Designing a minibinder for a DUF2288 domain-containing protein

How does a small helical protein cover an oily surface while also accommodating the charges around it? The site on this DUF2288 domain-containing protein from Pseudomonadota poses that problem, mixing nonpolar side chains with glutamates, arginines and a lysine. All structures and outcomes here come from a computed model, so they are plausible forecasts that no experiment has checked.

Target: MSEAQSPSPLYLKLLAETAQIGWSELERFFARGVLLKVARDLDLVSVAESVASDDTKQVAKWLAAGLLERVQAETATDFAARDPELWAVVVSPWVCVQERSGAPS

Starting binder: SSIIEKYRDKFLEAFKRNDIDEMEEVKDELEEEIKKMEKKAKKSGKDDDDEEDEIELLKLFLKLWKHYIDKYRKAKS

Backbone model:
Amino acid sequence: MSEAQSPSPLYLKLLAETAQIGWSELERFFARGVLLKVARDLDLVSVAESVASDDTKQVAKWLAAGLLERVQAETATDFAARDPELWAVVVSPWVCVQERSGAPS
Amino acid sequence: SSIIEKYRDKFLEAFKRNDIDEMEEVKDELEEEIKKMEKKAKKSGKDDDDEEDEIELLKLFLKLWKHYIDKYRKAKS
């Protein structure tokens, strides 16, 4: 357990609520337009923390860089077809999702 | 919203103690609360999209908590 720093209470709360989940359980949130895709290189829980704490500068940087984006229909179709390993965390009204590397074929 | 915060706080405290049995108990309590919320919404006849969205989000919390508990048990067993 690294002492890089003690996780914030919010980070720990979100970490406890982050888990692997299948696309079939996320599809309805895509349909509502509240599903956000997080790039593989980012820490999913850190992104969720920034969204939850209204860190608008950081979120805007990720959005501009394409590292955070609302899931588009093309991505949704791809996830439905491949059923890759997805991890999710809820930051009401948003649901953040990240594909883990090494998704099966 | 205030209802979910109480259960999330309970879940977090169990998580901090590595008490997976308590985590599962909190999950089961939330599941029962959601069922009560669904019954009340139907009986009241409210067509409030915000209430339905809230219930849907709570159900997602349950699924995430279930998946987390399953993974946690494998890691601790």

Every swap is in the binder. Each variant is compared with the working design, the best so far, which changes only when a variant improves on it.

What does p.Trp65Phe do in the binder's third helix?

Result: The swap is predicted to be severely damaging. Trp65 rests against target Glu17, whereas with phenylalanine the model cannot place the binder reliably. The larger ring or its polar NH may be needed.

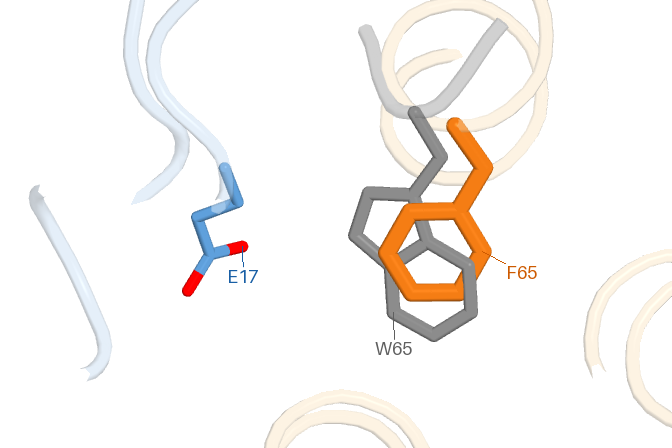
p.Trp65Phe beside target Glu17, with the old side chain gray, the new one orange and target residues blue. Each close-up shows one of several predicted models, with close polar atoms joined by dashes; the discussion ignores those that don't recur across predictions.

How does p.Leu12Lys fare in the first helix?

Result: Heavy damage is predicted. The binder's leucine nestles against the target's Leu12 and Lys13, and the variant has no dependable bound arrangement. Lysine probably brings charge into an oily contact, next to another positive group.

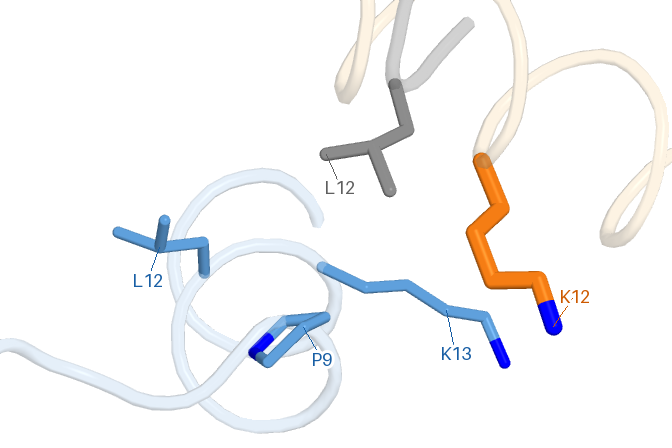
p.Leu12Lys with target Pro9, Leu12 and Lys13.

What follows from p.Phe61Pro?

Result: This is predicted to be very damaging. Phe61 touches target Glu17 and Val90, but with proline no convincing complex forms. Proline lacks a backbone NH and likely disrupts the third helix.

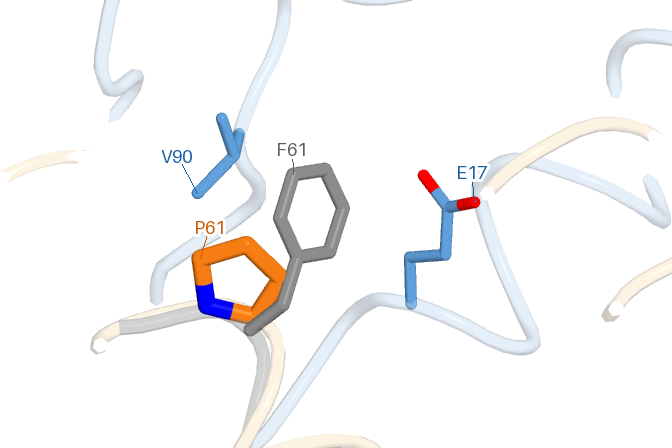
p.Phe61Pro with target Glu17 and Val90.

And p.Leu60Asn, one residue earlier?

Result: The prediction is strongly damaging. Leu60 lies against target Phe29, Val90 and Val95, while asparagine leaves the binder's placement uncertain. A polar amide presumably suits this greasy patch poorly.

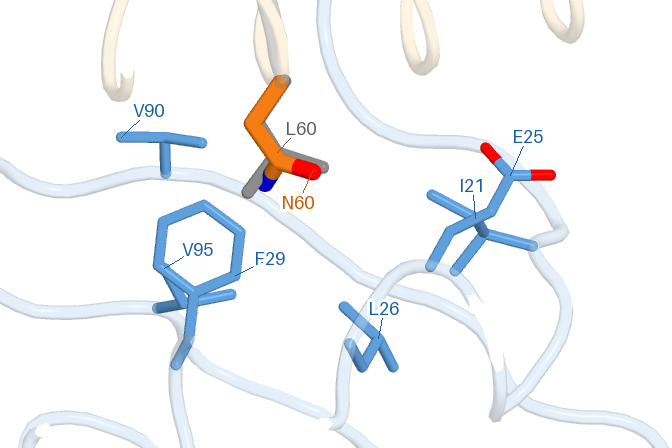
p.Leu60Asn overlaid on the working design's pose, with target residues including Phe29, Val90 and Val95.

What happens when p.Glu56Asp shortens an acidic side chain?

Result: The swap is predicted to be advantageous and enters the working design. Glu56 forms salt bridges with target Arg28 and Arg32 and touches Phe29. Aspartate keeps Arg32 and Phe29 but gives up Arg28 in this model. The contacts do not explain the gain, though a shorter chain may cost less to immobilize.

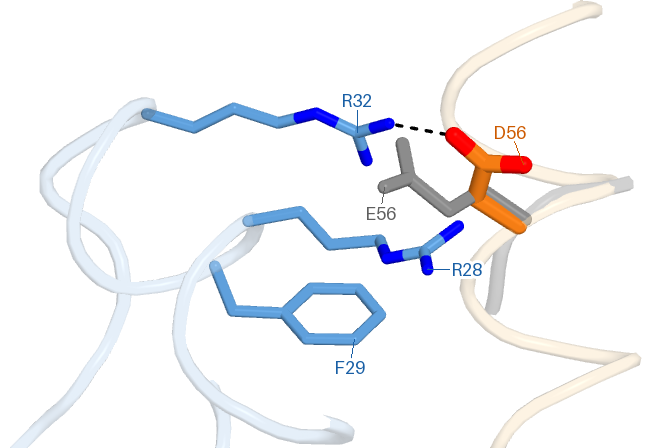
p.Glu56Asp with target Arg28, Phe29 and Arg32.

What about p.Ile4His, near the binder's N-terminus?

Result: It is predicted to be damaging. Neither side chain makes lasting contact with the target, so the interface offers no explanation. Isoleucine may support the binder's own fold.

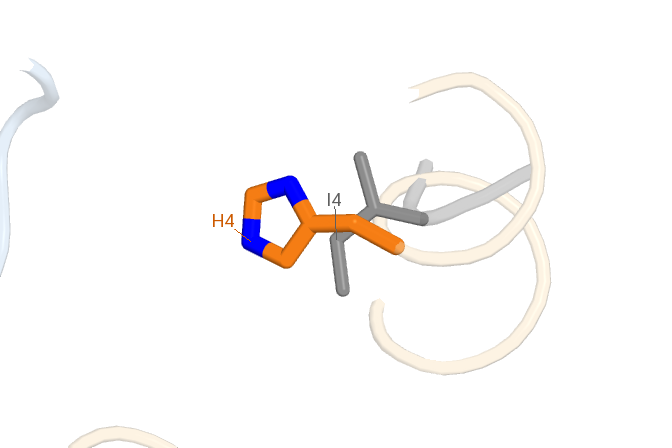
p.Ile4His, with no target residue near enough to draw.

How does p.Lys16Ala + p.Tyr68Lys + p.Lys74Arg compare?

Result: The set is predicted to be advantageous, and all three swaps carry forward. Tyr68 only grazes target Ala19, whereas Lys68 hydrogen-bonds to the backbone of target Leu15 and Thr18 and lies against target Ala16 and Ala19. Binder positions 16 and 74 have no stable target contact before or after. Binder His67 replaces Lys63 as partner to target Glu25, and binder Lys71 meets target Trp87. Lysine's amine suits backbone carbonyls, but this variant cannot apportion credit.

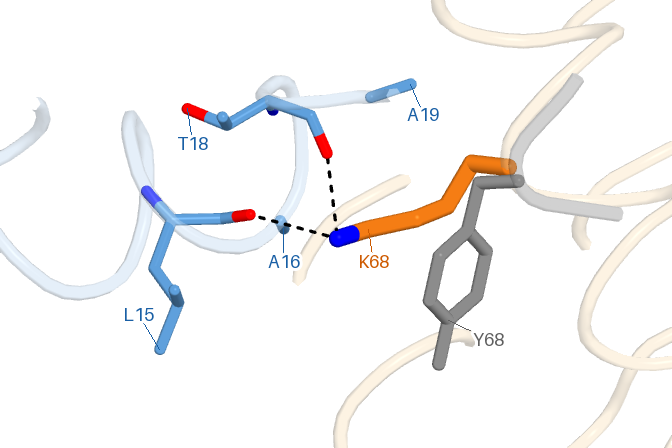
p.Tyr68Lys with target Leu15, Ala16, Thr18 and Ala19.

What does p.Phe11Arg bring to the first helix?

Result: The swap is predicted to be highly damaging. Phe11 sits on target Ala16, while arginine instead forms a salt bridge with target Glu17. Binder Trp65 loses Glu17, and binder Glu5 loses target Lys13. The new charge pair apparently cannot repay the disturbed packing.

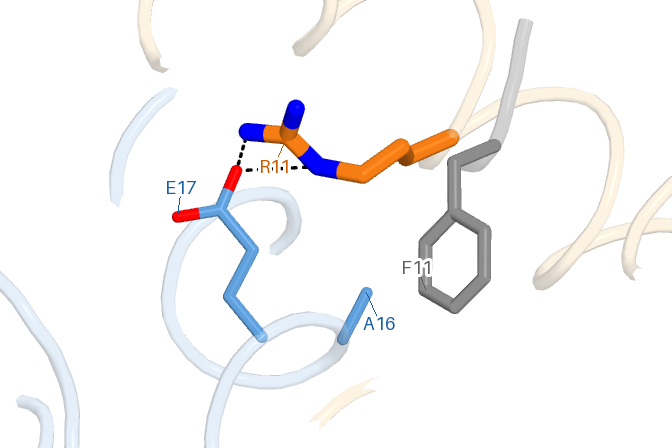
p.Phe11Arg with target Ala16 and Glu17.

What comes of p.Glu52Ala + p.Lys63Ala + p.Lys68Arg?

Result: Together they are predicted to be severely damaging. Position 52 stays clear of the target, and position 63 only brushes it with either residue. Arg68 keeps the backbone hydrogen bonds and adds target Ala16 to them, but no longer lies against target Ala19. Binder Asp9 loses target Lys13, and binder Leu57 loses target Pro93. No single swap can be blamed.

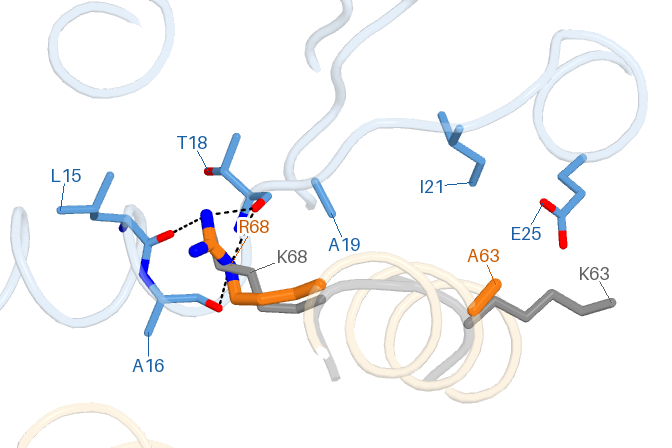
p.Lys68Arg and p.Lys63Ala with target Leu15, Ala16, Thr18, Ala19, Ile21 and Glu25.

Where does p.Phe11His + p.Leu57Phe + p.Lys68Glu lead?

Result: The model predicts a very damaging combination. His11 trades packing on target Ala16 for a hydrogen bond to its backbone. Phe57 adds target Val90 and Val95 to leucine's Phe29 and Pro93. Glu68 cannot donate lysine's hydrogen bonds, and the binder's His67 and Lys71 contacts disappear. These losses may outweigh the wider packing, though the swaps are not separated.

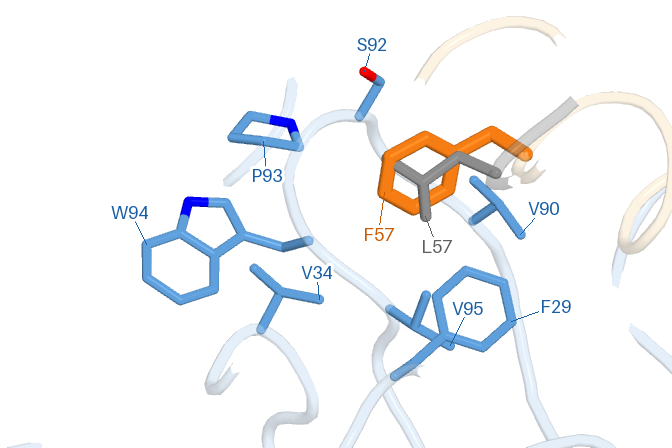
p.Leu57Phe with target residues including Phe29, Val90, Pro93 and Val95.

What is the effect of p.Asp9Glu + p.Leu64Met + p.Lys68Tyr?

Result: This variant is predicted to be heavily damaging. Glu9 loses aspartate's salt bridge to target Lys13. Met64 keeps target Ala19, Ala88 and Val89, exchanging Ile21 for Glu17 and Val90. Tyr68 drops the backbone hydrogen bonds and just skims target Ala16. Any of these could contribute.

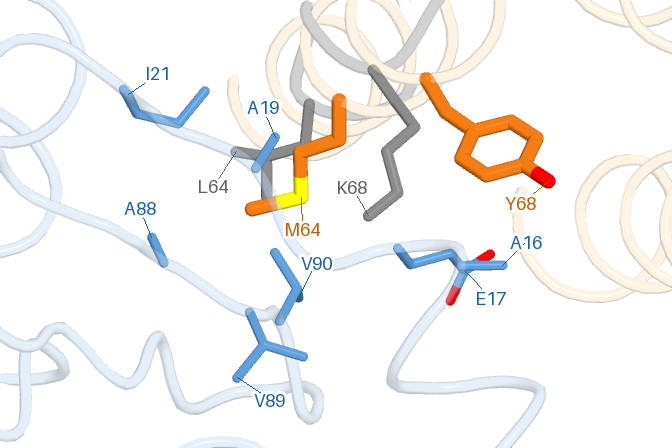
p.Leu64Met and p.Lys68Tyr with target Ala16, Glu17, Ala19, Ile21, Ala88, Val89 and Val90.

How does the binder respond to p.Arg8Tyr?

Result: Severe damage is predicted. Arg8 lies against target Lys13, despite their like charges, and forms a salt bridge with target Glu17. Tyrosine yields no trustworthy placement, suggesting that the bridge matters more than the repulsion.

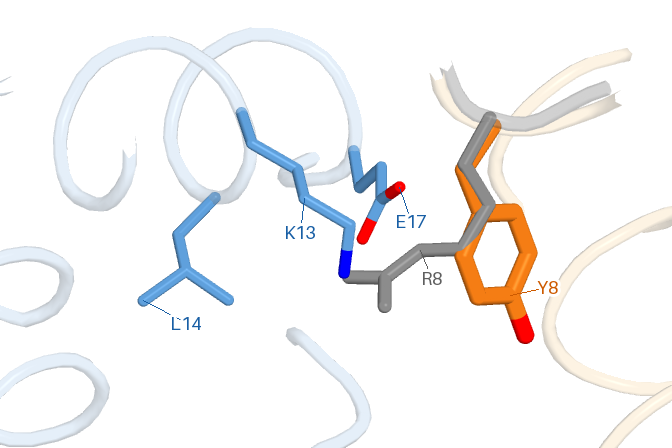
p.Arg8Tyr with target Lys13, Leu14 and Glu17.

What does p.Lys68Tyr do alone?

Result: The reversal is predicted to be strongly damaging. Lys68 grips the backbone of target Leu15 and Thr18, whereas the tyrosine variant finds no reliable fit. This supports a role for lysine. Earlier designs do dock with Tyr68, however, so the dependence may reflect the binder's other swaps.

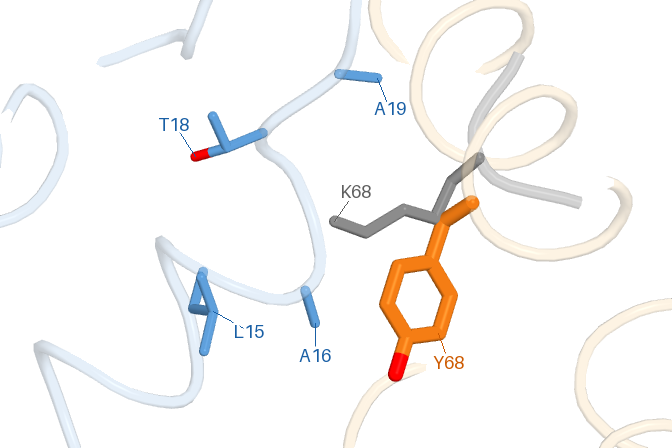
p.Lys68Tyr with target Leu15, Ala16, Thr18 and Ala19.

How does p.Asp53Ile + p.Leu57Arg + p.Lys71Glu perform?

Result: The trio is predicted to be highly damaging. Ile53 touches target Phe29 and Arg32 but lacks aspartate's salt bridge to Arg32. Arg57 keeps target Phe29 and Pro93 while bringing charge to that nonpolar surface, and Glu71 largely withdraws from target Trp87. Salt bridges to target Lys13 also vanish, so the cause may be shared.

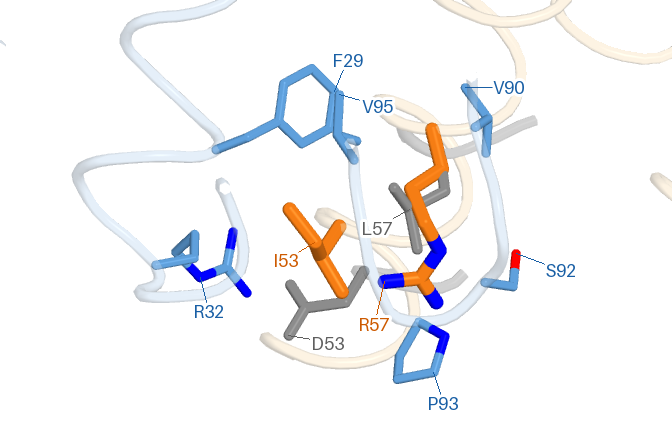
p.Leu57Arg and p.Asp53Ile with target residues including Phe29, Arg32 and Pro93.

What happens with a larger side chain, p.Leu60Trp?

Result: It is predicted to be very damaging. Leu60 now fits among target Leu26, Phe29, Val90 and Val95, and tryptophan gives no settled complex. Taken with asparagine, this suggests that both size and nonpolar character matter.

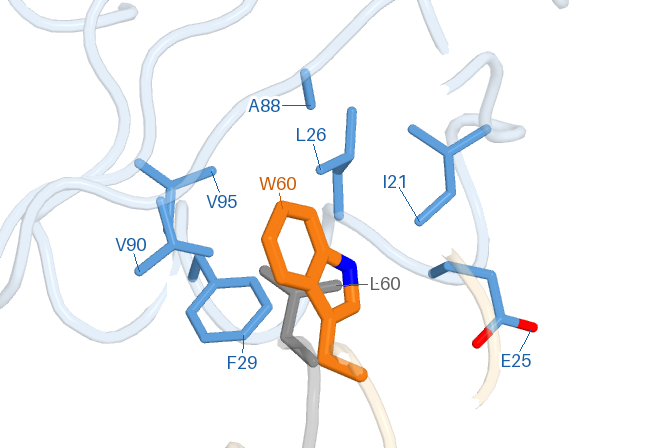
p.Leu60Trp with target residues including Leu26, Phe29, Val90 and Val95.

What does p.Phe61Gln change?

Result: The swap is predicted to be advantageous and joins the working design. Phenylalanine touches target Glu17 and Val90, while glutamine keeps only Glu17. An amide may be more comfortable beside that acid, and glutamine, unlike proline, suits a helix.

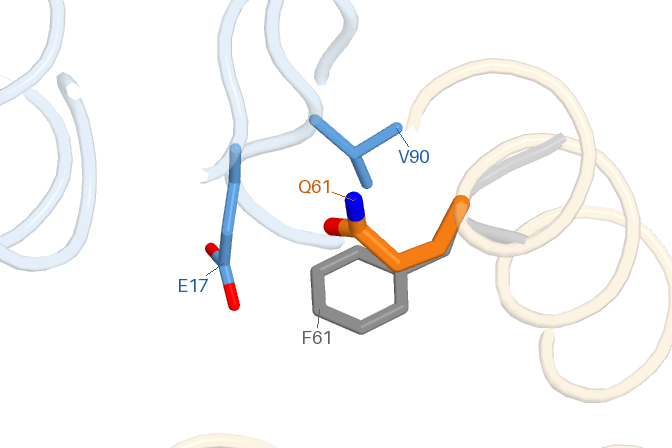
p.Phe61Gln with target Glu17 and Val90.

The best design overall carries p.Lys16Ala + p.Glu56Asp + p.Phe61Gln + p.Tyr68Lys + p.Lys74Arg. It is predicted to be far better than the start, with a confidently modelled interface in which Asp56 reaches both target Arg28 and Arg32.

Final binder: SSIIEKYRDKFLEAFARNDIDEMEEVKDELEEEIKKMEKKAKKSGKDDDDEEDEIDLLKLQLKLWKHKIDKYRRAKS

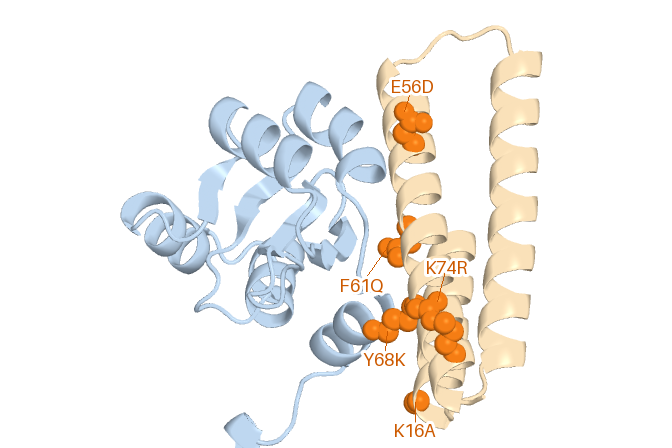
The final complex, with the target pale blue, the binder pale orange and side chains that differ from the start as orange spheres.

So what does this target want? The predictions favor compact nonpolar side chains: binder Leu60 in the patch around target Phe29 and Val90, and binder Leu12 against target Leu12 and Lys13. Leu57 and Leu64 extend the packing, though neither is tested alone. Phe11 and Trp65 are best kept, while position 61 prefers glutamine to phenylalanine.

Around this core, the models favor binder Arg8 facing target Glu17, acids at binder positions 5 and 9 facing target Lys13, and aspartates at 53 and 56 facing the target's arginines. Of these acids, only Asp56 is tested alone. Binder Lys68 supplies hydrogen bonds to the backbone of target Leu15 and Thr18.

The predictions argue against positive charge at binder positions 11 and 12, a polar or bulky residue at 60, proline at 61, tyrosine at 8 or 68, and histidine at 4, even though that position lies away from the interface.